Fitting a minibinder to a greasy patch beside a charged loop

How can a small helical protein cover exposed hydrophobic side chains while also accommodating the charges next to them? That is the problem posed by this site on an ecdysteroid-regulated 16 kDa protein-like target from Staphylinoidea beetles. Every structure and binding effect described here is a computer prediction, and none is a measurement.

The target sequence is MNSSAYLVFAILAIAQLGFCDEVNYKDCGSAIGSVNKVSVSGCNKDMSRCILKRNTNATVDIEFVANENSNALKSVVHGVVMDVPVPFDLPNDNACSNSGIECPISSGSTYSYLATLPVLKKYPRVTVDIKWELKKDGSDFVCILIPAKLQ

The starting binder, 69 residues long, is SKEKRKEIIKIMIQILVDFVDEVDIKIEAALSDGGDPDDFDKLLDDIYEQAKFAYKMIRPLAKKLDEDQ

Modelled complex:
């Protein structure tokens, strides 16, 4: 690879980190895991709510420590409005595939879950909390609430 | 509570207003001189999907409103 290609990759990596900064979130019940940080494209901790524009995609990165072994990991996303969870479409709900995670996952290991959340045009322009769960059977390695606004 | 009821009603209204605004904008664009007739069928599918999702959000909010009496 030539020097220009390395520089472009470095700039894109820095831009991703700058645009995929950590966001504010609440833990809603990560019973068999521990969430270290959450990052969302186009958002940062200075934002009280992450702005998600309809008809676009948001990249989400969740870093967590697994406290149990698992051969499988399912991703479930809801938009929560006034404590009412409404399922959001997630094209890939298998967190063991195309997610940066290879299963089986091991107790004590740290993982980075990377996903694309389609912000569909059918979603209304309302304030929501994005509830993101990574599940083993009925237990959550990850349960987070990300304050957001759909635009 | 009275304040919770007002907030639920406000959100339900916002969902409906957003839906009507989206439909109006999309129909106006489809009927413009530069509109593509093939896009009109896709527009109707999009409107149907938006209506289904709006209902999916409004129905449980309405139940919450009824229970909060």
């Amino acid at each position: 690879m030539n020097s220009s290609a390395y520089l472009v990759f470095a700039i894109l990596a820095i831009a991703q980190l700058g645009f995929c900064d950590e966001v504010n979130y609440k833990d809603c019940g990560s019973a068999i895991g521990s969430v270290n940080k959450v990052s969302v494209s186009g958002c940062n901790k200075d934002m009280s709510r992450c702005i998600l524009k309809r008809n676009t995609n948001a990249t989400v990165d969740i870093e967590f420590v697994a406290n149990e072994n698992s051969n499988a990991l399912k991703s479930v996303v809801h938009g929560v409005v006034m404590d009412v969870p409404v399922p959001f479409d997630l094209p890939n709900d298998n967190a063991c595939s195309n997610s940066g995670i290879e299963c089986p996952i091991s107790s004590g290991s740290t993982y980075s879950y990377l996903a694309t959340l389609p912000v569909l045009k059918k979603y209304p322009r309302v304030t929501v909390d994005i509830k993101w769960e990574l599940k083993k059977d009925g237990s959550d390695f990850v349960c987070i609430l990300i304050p957001a606004k759909l635009q | 509570s009275k304040e919770k009821r007002k907030e639920i009603i406000k959100i339900m209204i916002q969902i409906l207003v957003d839906f009507v605004d989206e439909v109006d904008i999309k129909i106006e664009a489809a009927l413009s001189d530069g509109g593509d007739p093939d896009d009109f069928d896709k527009l109707l599918d999009d409107i149907y999907e938006q209506a289904k999702f709006a209902y999916k959000m409004i129905r449980p909010l309405a139940k919450k409103l009824d229970e909060d009496q």

The target's greasy patch includes V81, M82, V84, V86 and F88. Beside it, a loop runs through K121, K122, Y123, P124, R125 and V126, with R54 nearby. The binder meets this surface with two helices. Each step mutates the reference, meaning the best design so far.

We begin with E49D, A54Q and M57V on the binder's second helix. E49 grazes the target's K122, A54 has no steady contact, and M57 rests on V81, V86 and P124. How would you describe their impact on binding? Strongly positive, the prediction says, and this becomes the reference. D49 forms a salt bridge with K122, while Q54 hydrogen-bonds to the K122 backbone and lies against P124. V57 keeps V81 and V86. The shorter valine may leave room for glutamine to reach the loop, though the three mutations share the credit.

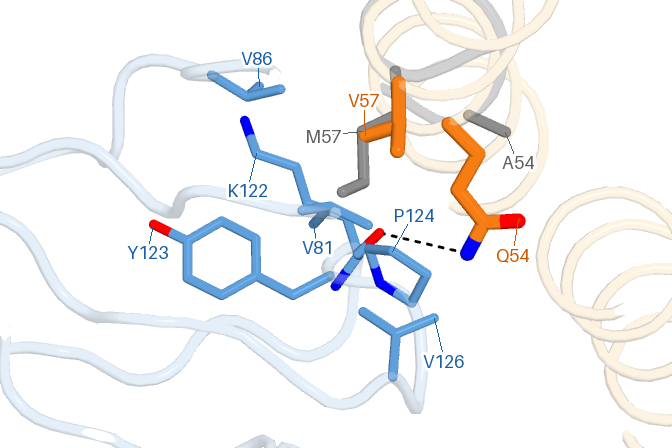
M57V and A54Q near the target's V81, V86, K122 and P124, with old side chains gray, new ones orange and target residues blue. Throughout, dashed lines are the polar contacts of just the one model drawn; the description keeps to bonds found in a majority of the models.

Next come K42T, P60V and L61Q. K42 has no steady partner, P60 touches the target's V84, and L61 covers V81, M82 and V84. Gain, loss or no change? A large predicted loss, with no reliable binding pose. Putting a polar glutamine on the greasy patch is a plausible cause, but it is not tested alone.

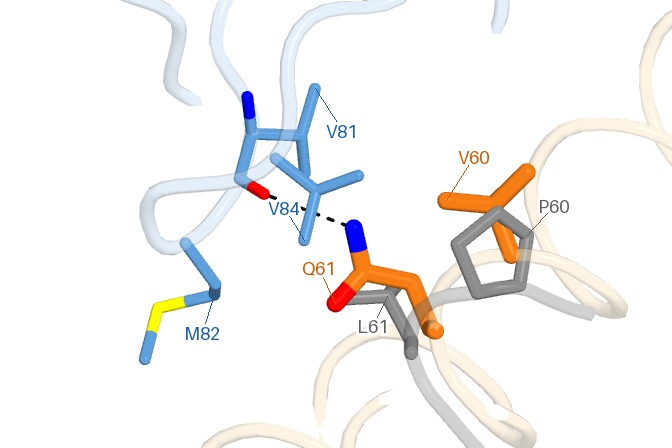
L61Q and P60V beside the target's V81, M82 and V84.

On the first helix, K4 leans on the target's M82 and pairs with D83. Any binding penalty from K4R? None is predicted, and no bonus either, so the reference stands. Arginine keeps both contacts and adds a hydrogen bond to the M82 backbone. Either long, positive side chain seems to serve.

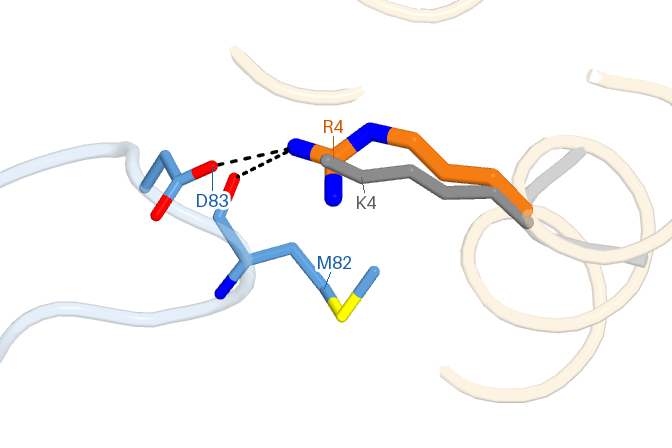
K4R beside the target's M82 and D83.

Now try I8M, K42W and D49W. I8 sits against the target's M82, K42 has no regular contact, and D49 pairs with K122. What is the impact? Very negative, most likely: the model cannot place the binder with confidence. Tryptophan cannot make the salt bridge and may crowd the loop, but without a pose that is only a guess.

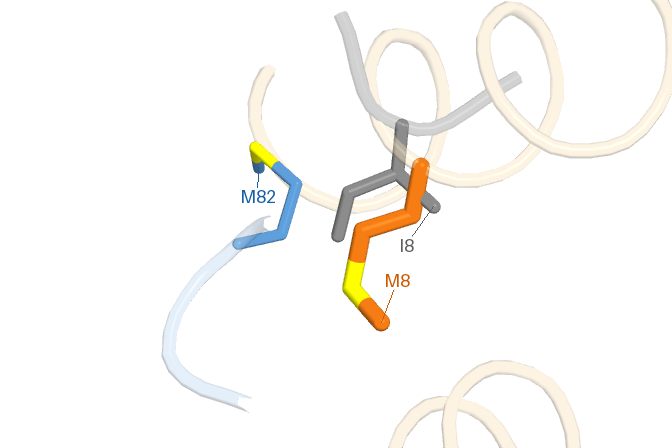
I8M next to the target's M82.

The next step combines Q50W, F53I and K64W. Q50 lies along the target's K122, F53 nestles among V86, F88, K122, Y123 and P124, and K64 skims M82, D83 and V84. Gain, loss or no change? A loss, as computed. W50 stays on K122 and W64 settles on V84, but I53 keeps only K122 and Y123. Isoleucine probably cannot span the patch and the loop as a ring does.

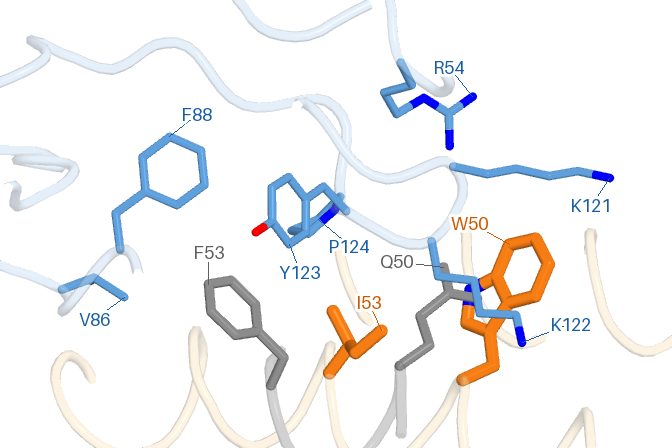
F53I and Q50W among the target's V86, F88, K122, Y123 and P124.

Consider K10Q, I25S and Q54D. K10 and I25 make no lasting target contact, while Q54 holds the K122 backbone and touches P124. Any penalty? Yes, a predicted one. Q10 remains free, S25 only brushes K121, and D54 barely reaches K122. Aspartate is shorter than glutamine and has no amide hydrogens to donate, which may explain the missing hydrogen bond.

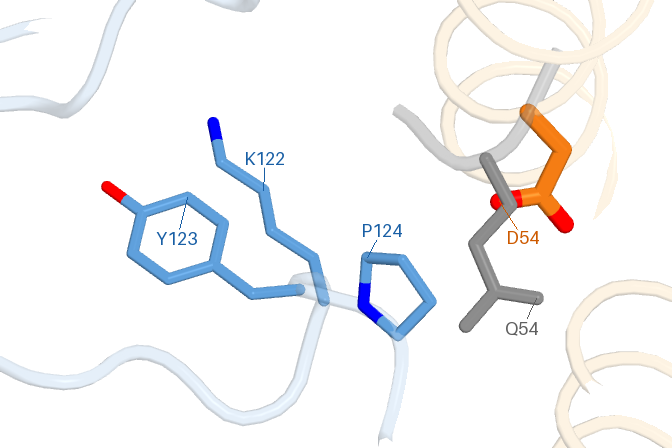
Q54D beside the target's K122, Y123 and P124.

Then there are E22W, D49Y and K56I. E22 pairs with the target's R54 and R125, D49 pairs with K122, and K56 grazes V86. How would you rate the effect? Strongly negative, in all likelihood, as no trustworthy pose emerges. Two acids facing positive charges disappear together, a plausible cost, although the mutation at 56 may contribute too.

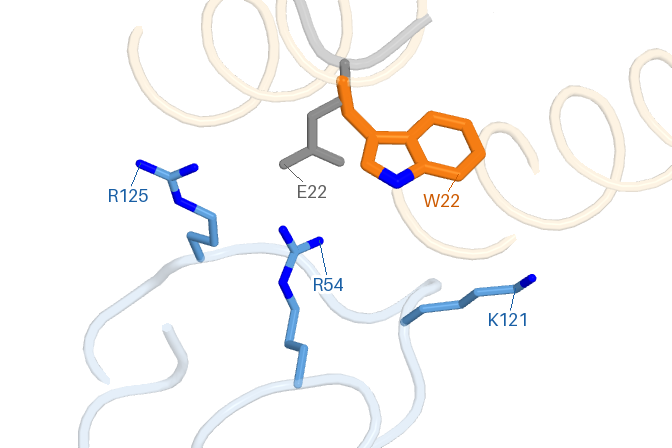
E22W, laid onto the reference pose, near the target's R54, K121 and R125.

Take K56Y alone, replacing a lysine that scarcely meets the target's V86. Gain, loss or no change? The prediction is a loss. The tyrosine finds no steady partner, and the contacts do not explain the decline.

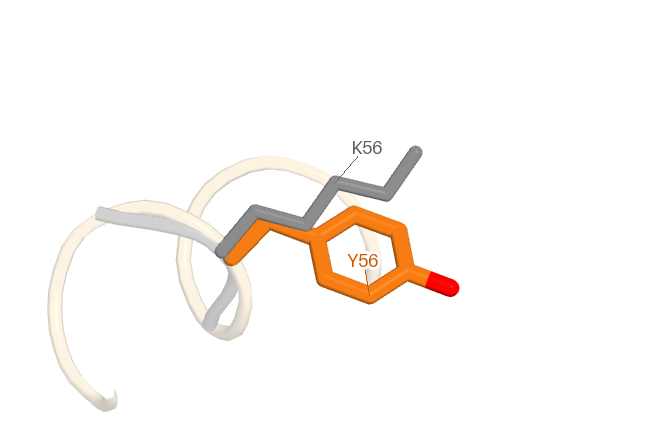
K56Y, with no target residue close enough to be drawn.

Now come I15V, Q50L and Q54M. I15 covers the target's P124 and V126, Q50 rests on K122, and Q54 contacts the K122 backbone and P124. Is there a penalty? Yes, a large one in the model. L50 still meets K122, but V15 loses V126 and M54 has no stable contact. Methionine, like aspartate, cannot offer glutamine's amide, so the lost backbone bond may again be part of the cost.

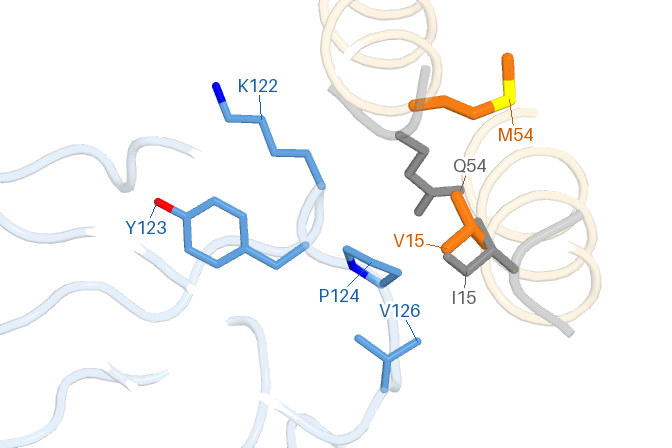
I15V and Q54M near the target's K122, Y123, P124 and V126.

K4R returns, this time with P37E and D41E. K4 contacts the target's M82 and D83, while P37 and D41 have no steady partners. What is the impact on binding? Negligible, most likely, and the reference is kept. R4 behaves as before, and neither glutamate engages the target, which probably explains their lack of effect.

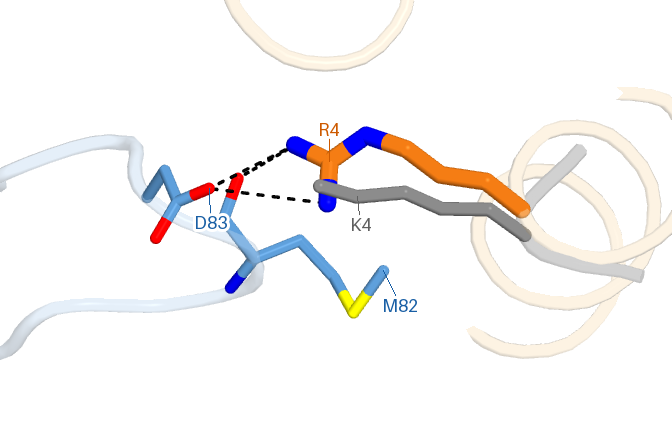
K4R against the target's M82 and D83.

What about K56V, at the lysine that just brushes the target's V86: gain, loss or no change? A predicted loss. Valine also only brushes V86, and the binder's Q54 slips off P124. Lysine may suit this position because it favors a helix and tolerates water better than valine or tyrosine, but the contacts cannot settle that.

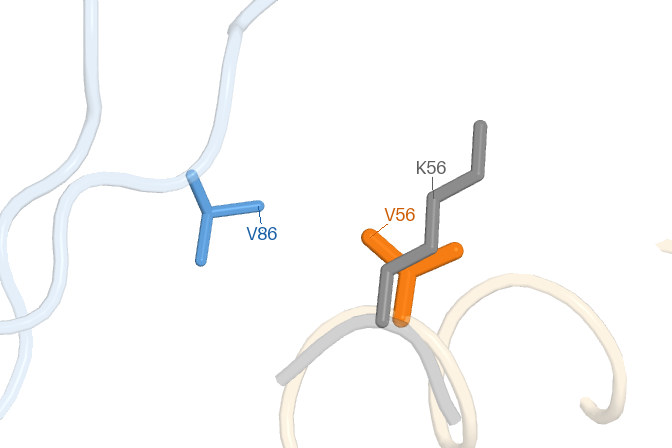
K56V near the target's V86.

F53G removes the ring that touches the target's V86, F88, K122, Y123 and P124. Any penalty? Yes, and it is predicted to be large. Glycine hardly meets K122 and P124, and the binder's V57 and P60 lose V86 and V84, respectively. This single mutation suggests that the ring anchors its stretch of helix, though glycine may also loosen the helix itself.

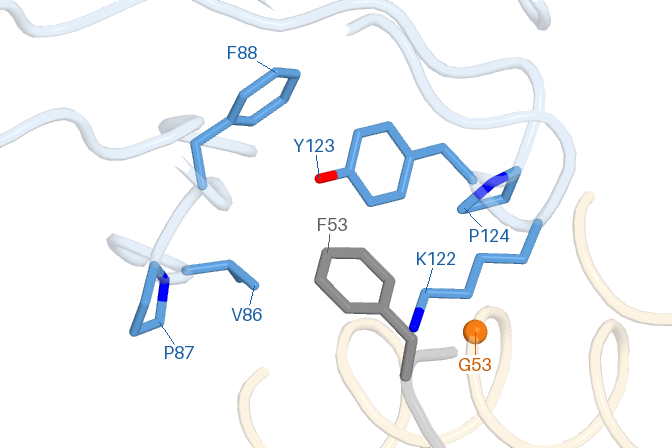
F53G among the target's V86, F88, K122, Y123 and P124.

Back on the first helix, try K4A, E7V and I11M. All three original residues touch the target's M82, and K4 also pairs with D83. How would you describe the effect? Negative, most likely. V7 and M11 stay on M82, and M11 adds V81, but A4 loses both partners. Since lysine and arginine each work at 4, the missing charge and reach are reasonable suspects.

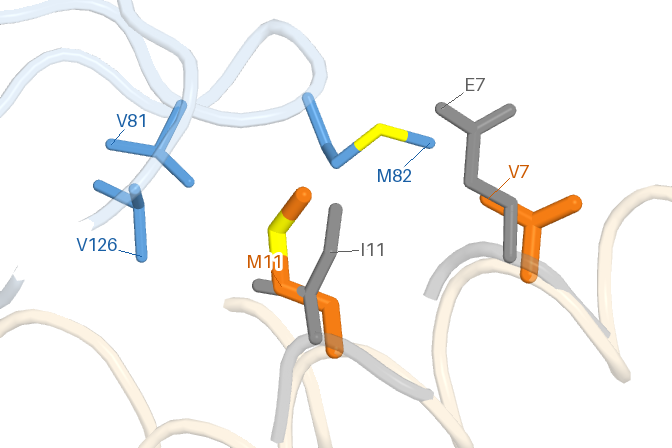
I11M and E7V beside the target's V81, M82 and V126.

F53Y adds a hydroxyl to the ring lying between the target's V86 and F88 and its K122, Y123 and P124. Gain, loss or no change? Essentially no predicted change, so phenylalanine stays. Tyrosine gives up F88, keeps the rest and hydrogen-bonds to the P87 backbone. The shared aromatic ring appears to be what counts.

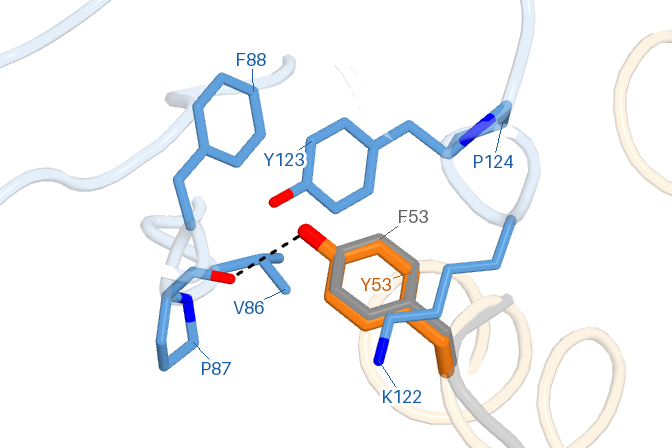
F53Y among the target's V86, P87, F88, K122, Y123 and P124.

Another step joins E7I, D46N and F53L. E7 touches the target's M82, D46 forms a salt bridge with K121, and F53 spans the patch and the loop. Any penalty? Yes, a heavy predicted one, with no dependable pose. Losing the ring fits the earlier results at 53, but neutralizing D46 or replacing E7 could also matter.

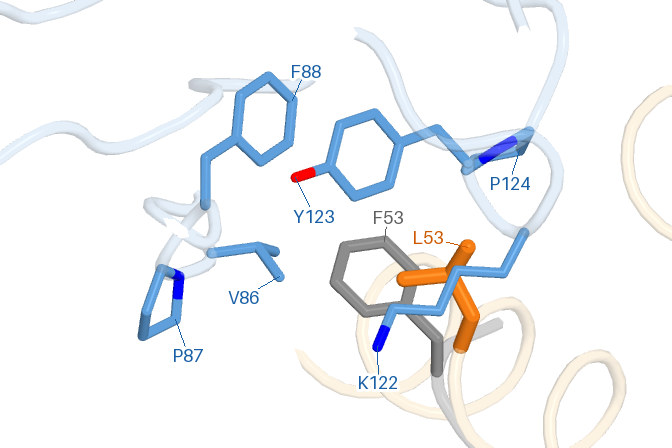
F53L, laid onto the reference pose, near the target's V86, F88, K122, Y123 and P124.

P60L replaces the second-helix proline that rests on the target's V84. What is its impact on binding? Positive, most likely, and it becomes the reference. L60 keeps V84 and the binder's K64 now settles there too, although D49 loses its salt bridge with K122. Leucine offers more greasy surface and suits a helix better than proline, either of which could help. Valine here came with other mutations, so it gives no clean comparison.

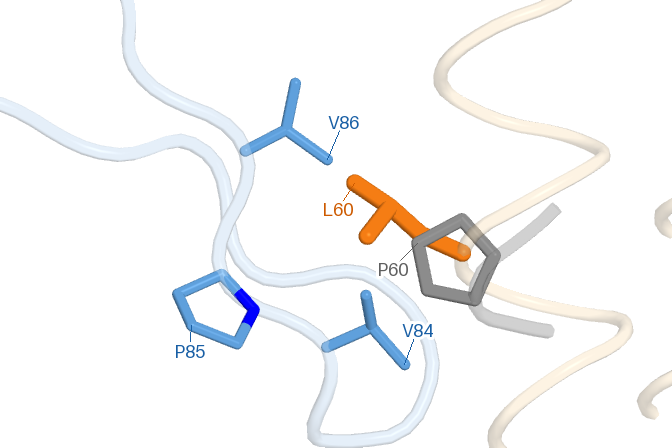
P60L beside the target's V84, P85 and V86.

The best design overall carries E49D, A54Q, M57V and P60L, and is predicted to bind far better than the start, with a confidently modelled interface.

Its sequence is SKEKRKEIIKIMIQILVDFVDEVDIKIEAALSDGGDPDDFDKLLDDIYDQAKFQYKVIRLLAKKLDEDQ

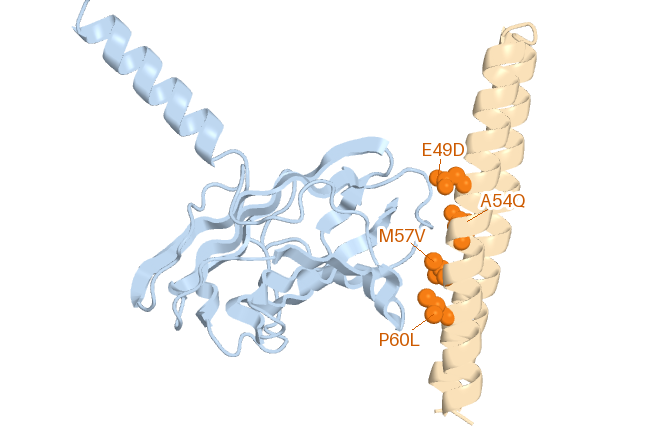
The final complex, with the target pale blue, the binder pale orange and the side chains that differ from the start as orange spheres.

So what does this target want from a binder? The predictions favor an aromatic ring at binder position 53, phenylalanine or tyrosine, joining the greasy patch to the loop. Around it they favor aliphatic side chains: V57 on the target's V86, L60 and L61 around V84, I8 and I11 on M82, and I15 on P124 and V126. Of these, only L60 is tested alone.

Among the polar contacts, the predictions favor glutamine at 54 for the target's K122 backbone, lysine or arginine at 4 for D83, and acids at 22 and 46 for R54, R125 and K121, though the case for each rests largely on combined mutations. They discourage removing the ring at 53, replacing K56 with valine or tyrosine, and probably swapping the acids that face the loop for bulky aromatics.